# Fitting a helical minibinder to a Chromobacterium head-tail adaptor protein

The site on this head-tail adaptor protein from Chromobacterium posed a problem of mixed chemistry. Its strands exposed methionine, phenylalanine and alanine side chains, bordered by arginines and an aspartate-rich loop. A binder had to cover a nonpolar surface while accommodating charges of both signs around it.

Target: MRAGLLRHRGEIIGVGRAWFGLMEKAASADNAIAGLRVASFVELRARADTPLSPMSHVRIGARLFVVMFSRATPGGQAAAVVELAGQPARYLPREGQPVPTRCHVQRDAVLVGENNSRVVYRARLEVPLIECPRPQPGDKIEVGGVVYTVSALAHDGDDGIVRAVWGDARKAIDED

Starting 69-residue binder: MSNEEILEELLKEVPEEFRRNFRRFFPYALAAIKVFGDISPKELRKALDAFLENERERERRRRRERRRR

In silico complex, binder last:
């Protein structure tokens, strides 16, 4: 049972590597998708002795999961997870090397000044704190072929797992 | 009991400084937990305790960072 069902090599970030099973589940009406966070569809399986605790972040290939809790099973343990999905992205700090990450982009018409004037495209961007622990104004995020400059931290945008920022769009183009 | 009612009861036990993040995060945690189909109050409490410990650790890191400016 152990090796045959645990086909995915993953990393428990800050802890170590382990073997995991990913069990996709059917969607239900109570499932929630909000920005970067996707609840429900995945049950994570592991050996009983895997050091998997609530709030652990598990990376498997390009996918990133947060463990909510786990339950013992006859063959090991099973965990309910929230996936941090979004689009492939690069975090571009003002200093240092680009960081591969993931990002959710919500394009909003931000009314600058007064009275519903649609003057400026402004995006709300969400990134995982485990990959981008300290986004700051002036940093850039490249996602979906667009380079956003972080203009401000969203003041309601830090839930300990995900950080939201405001971004001003600029196309990612090779000649510039 | 609805997820909303569960959240309201749990919120009463969340320190005020963490309540905003709790409201944003825990509904997704409850949705994910329901993947198992049955969730005991004990299991839900364990998830809440883990959330609270994570928030306390984040606050400790922020305090250290402010002192380093």
């Amino acid at each position: 049972m152990r090796a045959g069902l645990l086909r995915h090599r993953g990393e428990i970030i800050g802890v170590g590597r382990a073997w995991f099973g990913l069990m996709e589940k059917a969607a239900s009406a109570d499932n929630a998708i909000a920005g970067l966070r996707v609840a429900s569809f995945v049950e994570l399986r592991a050996r009983a002795d895997t050091p998997l605790s609530p709030m652990s972040h598990v990376r498997i290939g390009a996918r990133l999961f947060v463990v909510m809790f786990s339950r013992a099973t006859p063959g090991g343990q099973a965990a309910a997870v929230v996936e941090l999905a979004g689009q492939p992205a690069r975090y571009l700090p003002r200093e240092g090397q680009p960081v591969p990450t993931r990002c959710h982009v919500q394009r909003d018409a931000v009314l600058v000044g007064e009275n519903n004037s649609r003057v400026v495209y402004r995006a709300r961007l969400e990134v995982p704190l485990i990959e981008c622990p300290r986004p700051q104004p002036g940093d850039k995020i490249e996602v979906g072929g667009v380079v956003y400059t972080v203009s401000a931290l969203a003041h309601d945008g830090d839930d300990g797992i995900v950080r939201a920022v405001w971004g001003d769009a600029r196309k990612a183009i090779d000649e510039d | 009991m609805s997820n909303e009612e569960i959240l309201e009861e749990l919120l009463k036990e969340v320190p005020e400084e963490f309540r905003r993040n709790f409201r944003r995060f825990f509904p997704y945690a409850l949705a994910a937990i329901k993947v198992f189909g049955d969730i005991s109050p004990k299991e839900l409490r364990k998830a809440l305790d883990a959330f609270l410990e994570n928030e306390r650790e984040r606050e400790r890191r922020r305090r250290r960072e402010r002192r380093r400016r």

All structures and binding effects here were computed, so they are plausible estimates rather than measurements. Each round tested a binder substitution against the baseline, the best design up to that point.

## Round 1: E43L

The binder's E43, in helix 3, lay against target F69 and formed a salt bridge with target R71. With leucine there, predicted affinity fell. The variant could not be placed reliably on the target, so its contacts were unknown, but losing the charge pair was a plausible cause.

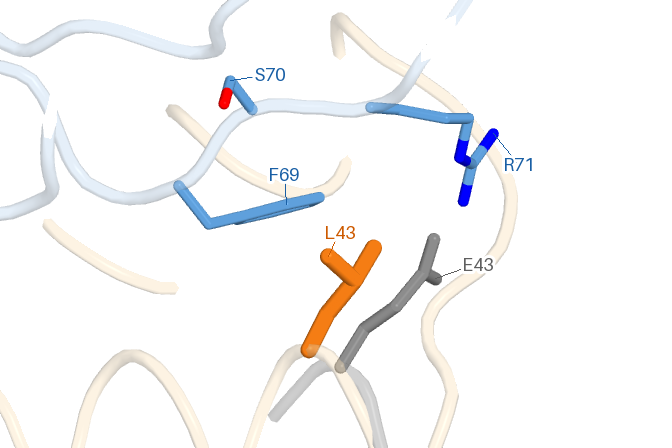
E43L laid onto the earlier design's pose near target F69, S70 and R71, with the old side chain gray, the new one orange and target residues blue. Here and below, any dashes link polar atoms that lie close in one sampled model; the text goes by what most predictions agree on, which may be fewer bonds.

## Round 2: L44I

The neighboring L44 had no consistent contact with the target. Exchanging it for isoleucine left predicted affinity about level, and leucine stayed. I44 made no lasting contact either, which probably explained the indifference.

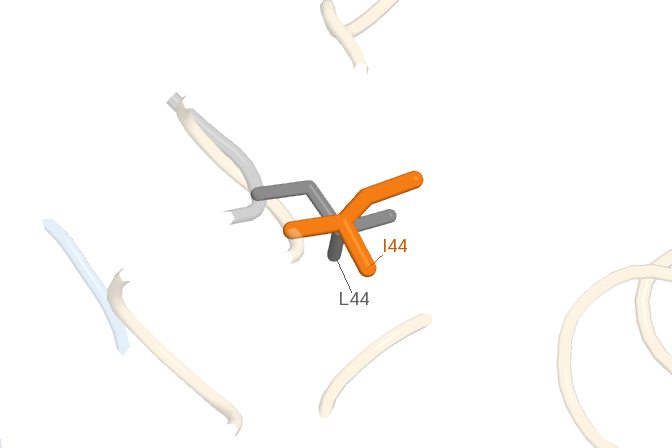
L44I, with no target residue close enough to be drawn.

## Round 3: F36Q

In helix 2, the binder's F36 rested on the target's E43, F69, R71 and A78 through A80. Glutamine lowered predicted affinity. No trustworthy binding geometry emerged; a flexible polar amide was presumably a poor replacement for a broad ring over this largely nonpolar patch.

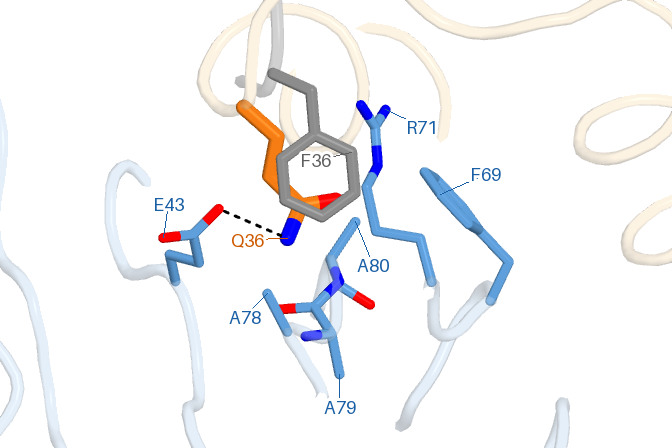
F36Q with target E43, F69, R71 and A78 through A80.

## Round 4: N21M

N21, earlier in helix 2, hydrogen-bonded to the backbone of target D158 and touched D159. Predicted affinity rose with methionine, and this variant became the baseline.

M21 lay along both aspartates without the hydrogen bond. In helix 3, binder K46 and A47 gained contact with target P54, and A50 with target M55. The longer side chain may have fitted the loop's surface better and let the whole binder settle differently.

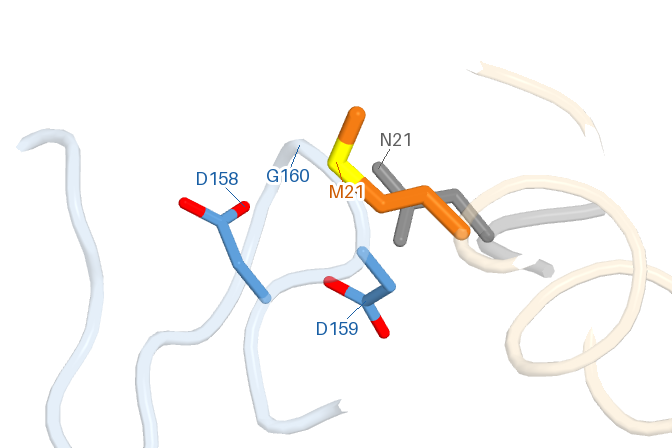
N21M with target D158, D159 and G160.

## Round 5: F36L

In the new baseline, F36 covered target E43, F69 and A78 through A80. Changing it to leucine brought predicted affinity down.

L36 reached the same residues, and its backbone hydrogen-bonded to target R71. Binder A32 gained target V81, but D38 lost its salt bridge to target R71, and K46 and A47 left target P54. Leucine probably filled the patch less completely than the flat ring, despite touching the same neighbors.

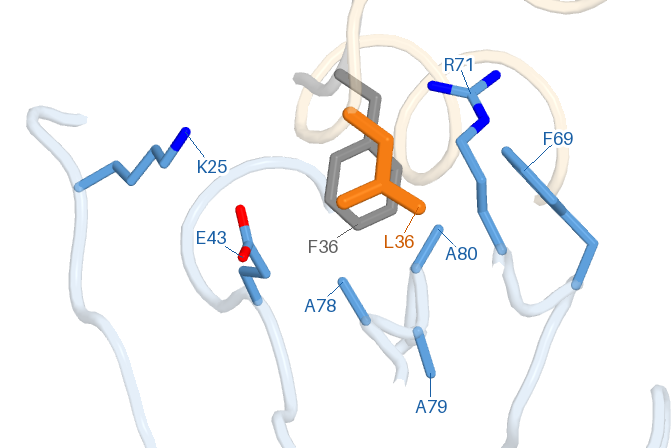
F36L with target K25, E43, F69, R71 and A78 through A80.

## Round 6: I33A

I33, a turn before F36 in helix 2, leaned on target F69. When it was shortened to alanine, predicted affinity rose sharply. The baseline now carried N21M/I33A.

A33 still touched F69, and the adjacent binder A32 gained target A80 and V81, although the salt bridge from binder D38 to target R71 disappeared. The branched isoleucine had probably held the helix away from the strands, whereas a methyl group allowed a closer fit.

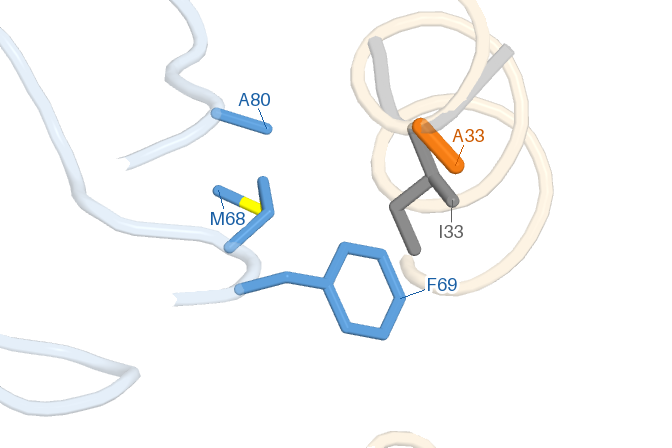
I33A with target M68, F69 and A80.

## Round 7: R62D

R62, late in helix 3, had paired with target D158 at the start but now lacked a steady partner. Reversing its charge with aspartate made little difference to predicted affinity and was not adopted.

D62 only grazed target R134. Small gains elsewhere, including binder E65 against R134, came with losses such as the hydrogen bond from binder N54 to target G160. The position seemed too peripheral for its charge to matter much.

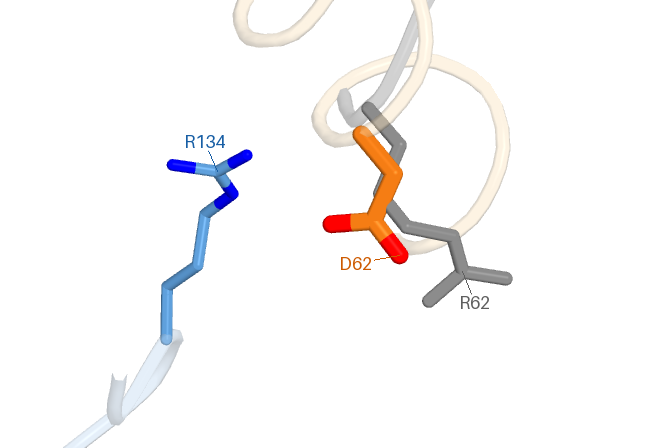
R62D with target R134.

## Round 8: I39V

I39, in the loop between helices 2 and 3, touched target F69. Predicted affinity held steady with valine, so the baseline stood. V39 kept the contact, suggesting that isoleucine's extra carbon contributed little.

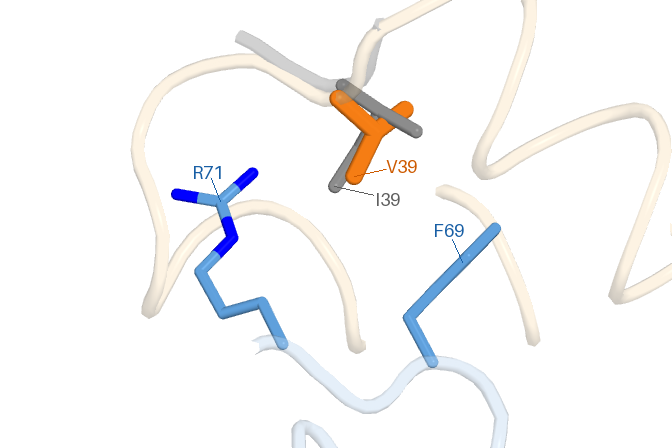
I39V with target F69 and R71.

## Round 9: F36L

Leucine was tried again, now alongside A33, where F36 spanned target E43, F69 through R71 and A78 through A80. Once more, predicted affinity fell. L36 made the backbone hydrogen bond to R71 but no longer packed against S70 or R71. The preference for the ring evidently survived the change at position 33.

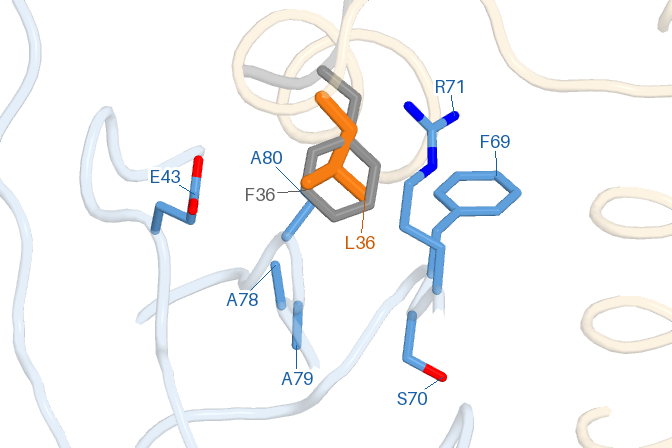
F36L with target E43, F69 through R71 and A78 through A80.

## Round 10: A29E

The binder's A29, in helix 2, sat against target M68 and F69. Glutamate caused a steep fall in predicted affinity. The model found no dependable arrangement for the complex. A larger, charged side chain would probably have crowded these hydrophobic residues and buried a carboxylate without a partner.

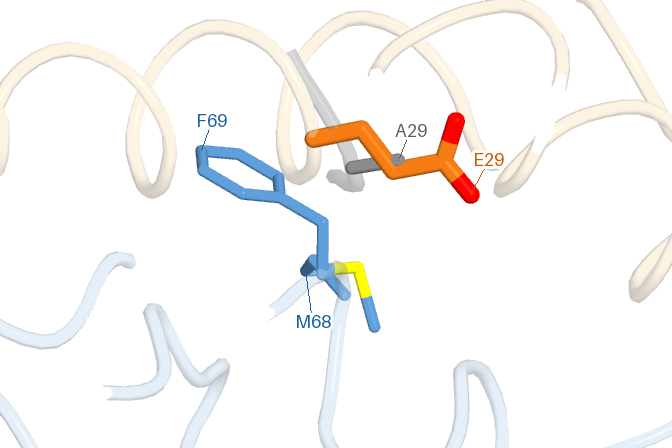
A29E with target M68 and F69.

## Round 11: M21A

M21 lay along target D158 and D159. Trimming it to alanine reduced predicted affinity.

A21 reached only D159. Binder R20 and R24 both lost their salt bridges to target D156, and A29 lost target M68. Together with round 4, this suggested that methionine's length helped seat the helix against the loop, and that merely removing asparagine's amide was not enough.

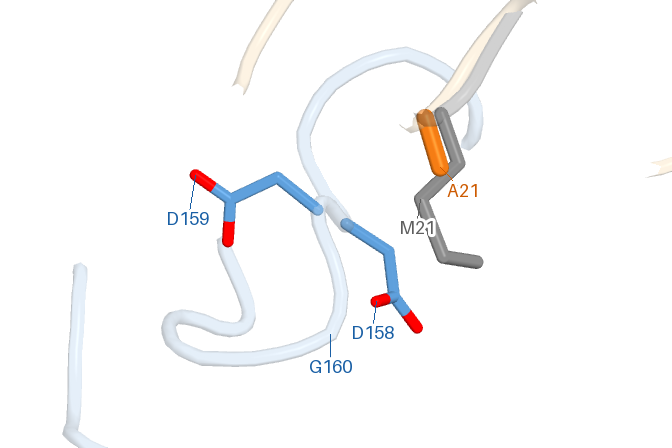
M21A with target D158, D159 and G160.

## Round 12: F36M

Methionine replaced F36 on its broad footprint across target E43, F69 through R71 and A78 through A80. The result was a fall in predicted affinity.

M36 kept most of these contacts and made a backbone hydrogen bond to R71, but missed E43 and S70. Binder N54 also lost its hydrogen bond to target G160. As with leucine, hydrophobicity apparently could not make up for the missing aromatic shape.

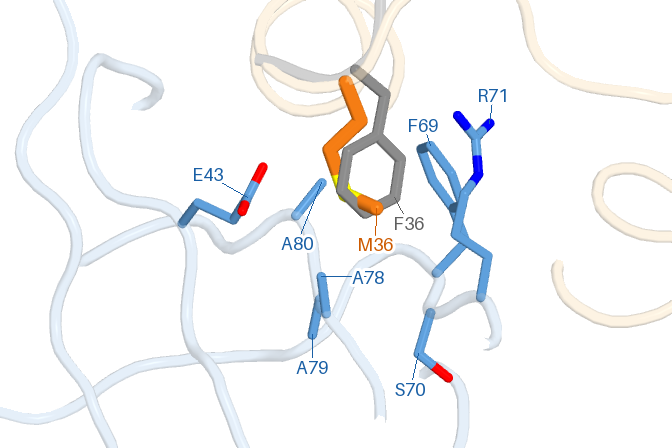
F36M with target E43, F69 through R71 and A78 through A80.

## Round 13: K46M

K46, in helix 3, rested against target P54. With methionine, predicted affinity was essentially unchanged, and lysine was retained. M46 merely brushed the proline, so the more hydrophobic side chain seemed to find little extra surface to cover.

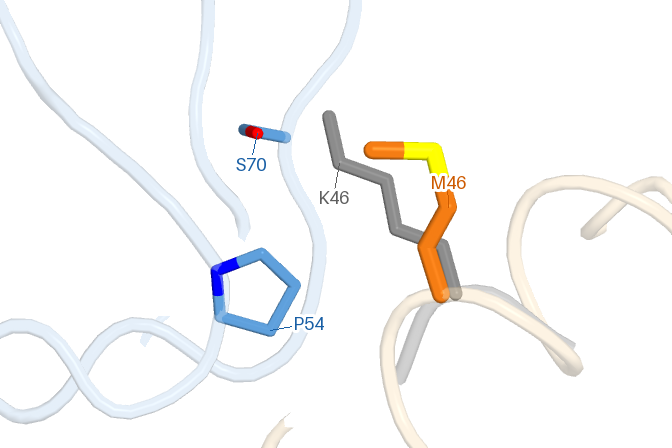
K46M with target P54 and S70.

## Round 14: R20K

R20, in helix 2, formed a salt bridge with target D156. Lysine neither raised nor lowered predicted affinity appreciably, and it was not carried forward.

K20 had no persistent target contact, while binder M21 gained target G160 and R24 gained target D159. The lost bridge may have been dispensable, or these contacts may have compensated.

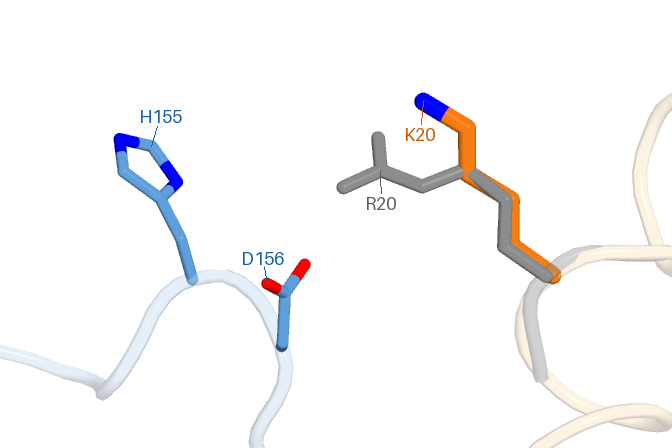
R20K with target H155 and D156.

## Round 15: R58F

R58, in helix 3, touched target L129 and paired with target D158. Predicted affinity dropped when phenylalanine took its place.

F58 contacted both residues, and binder E65 gained target R134, but the salt bridge to D158 was gone. Arginine likely suited this mixed spot because it offered carbon atoms to the leucine and a charge to the aspartate.

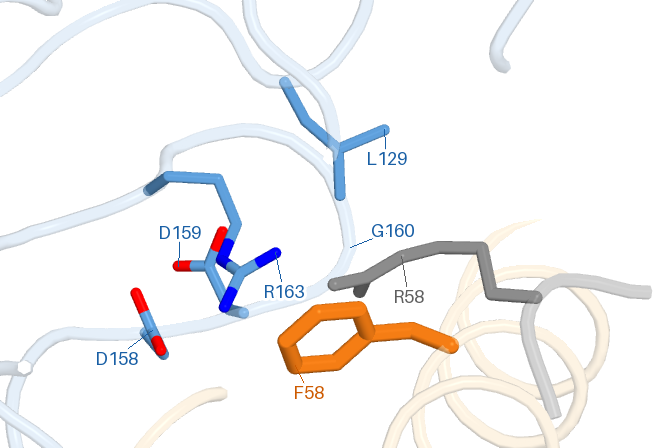
R58F with target L129, D158 through G160 and R163.

## Round 16: E43I

The binder's E43 still formed its salt bridge with target R71. Isoleucine produced a large fall in predicted affinity.

I43 touched target F69 instead. Helix 2 lost contacts from R20, Y28 and A29 to target D156, A34 and M68, respectively, and binder E55 came near the like-charged target D158. Since leucine had also fared worse, the charge pair probably helped hold the binder in position.

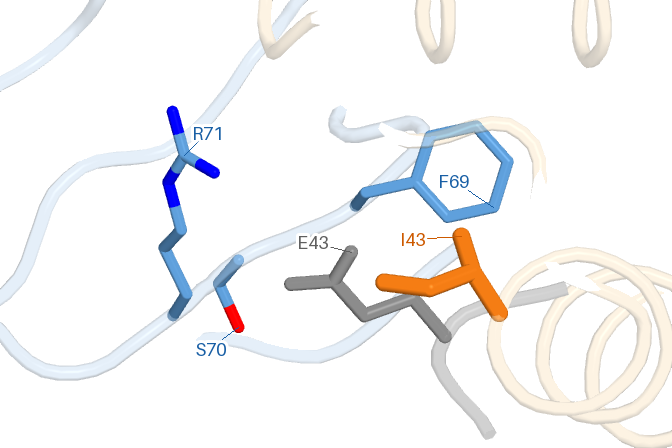
E43I with target F69, S70 and R71.

## The resulting design

The best design was N21M/I33A, with a confidently modelled interface and much higher predicted affinity than the start.

Final binder: MSNEEILEELLKEVPEEFRRMFRRFFPYALAAAKVFGDISPKELRKALDAFLENERERERRRRRERRRR

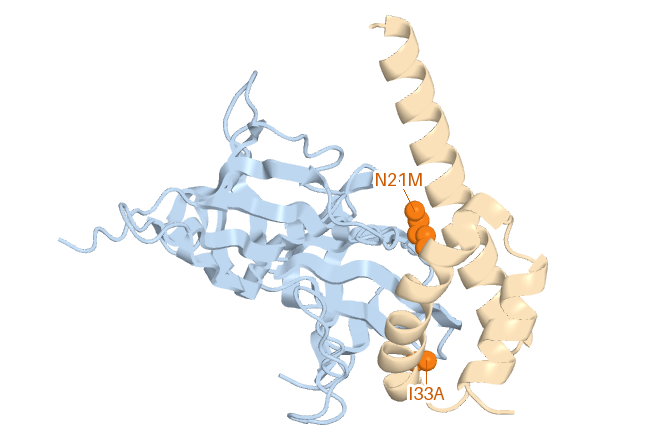
The whole final complex, with the target pale blue, the binder pale orange and the side chains that differ from the start as orange spheres.

## What this target wanted from a binder

The predictions favored a close-fitting helix 2 over the target's strands. That meant alanine at binder positions 29 and 33, against target M68 and F69, and phenylalanine at 36, over target A78 through A80. Binder F25 and A32 also lined this surface but were never varied.

Around that core, the predictions favored a long nonpolar methionine at binder position 21 along the acidic loop, glutamate at 43 facing target R71, and arginine at 58 facing target D158. Binder positions 20, 39, 44, 46 and 62 tolerated the single alternatives tried.

The changes to avoid, by these predictions, were a bulky acid at 29, branched bulk at 33, a shorter side chain at 21, a nonaromatic residue at 36, and hydrophobic replacements for the charges at 43 and 58.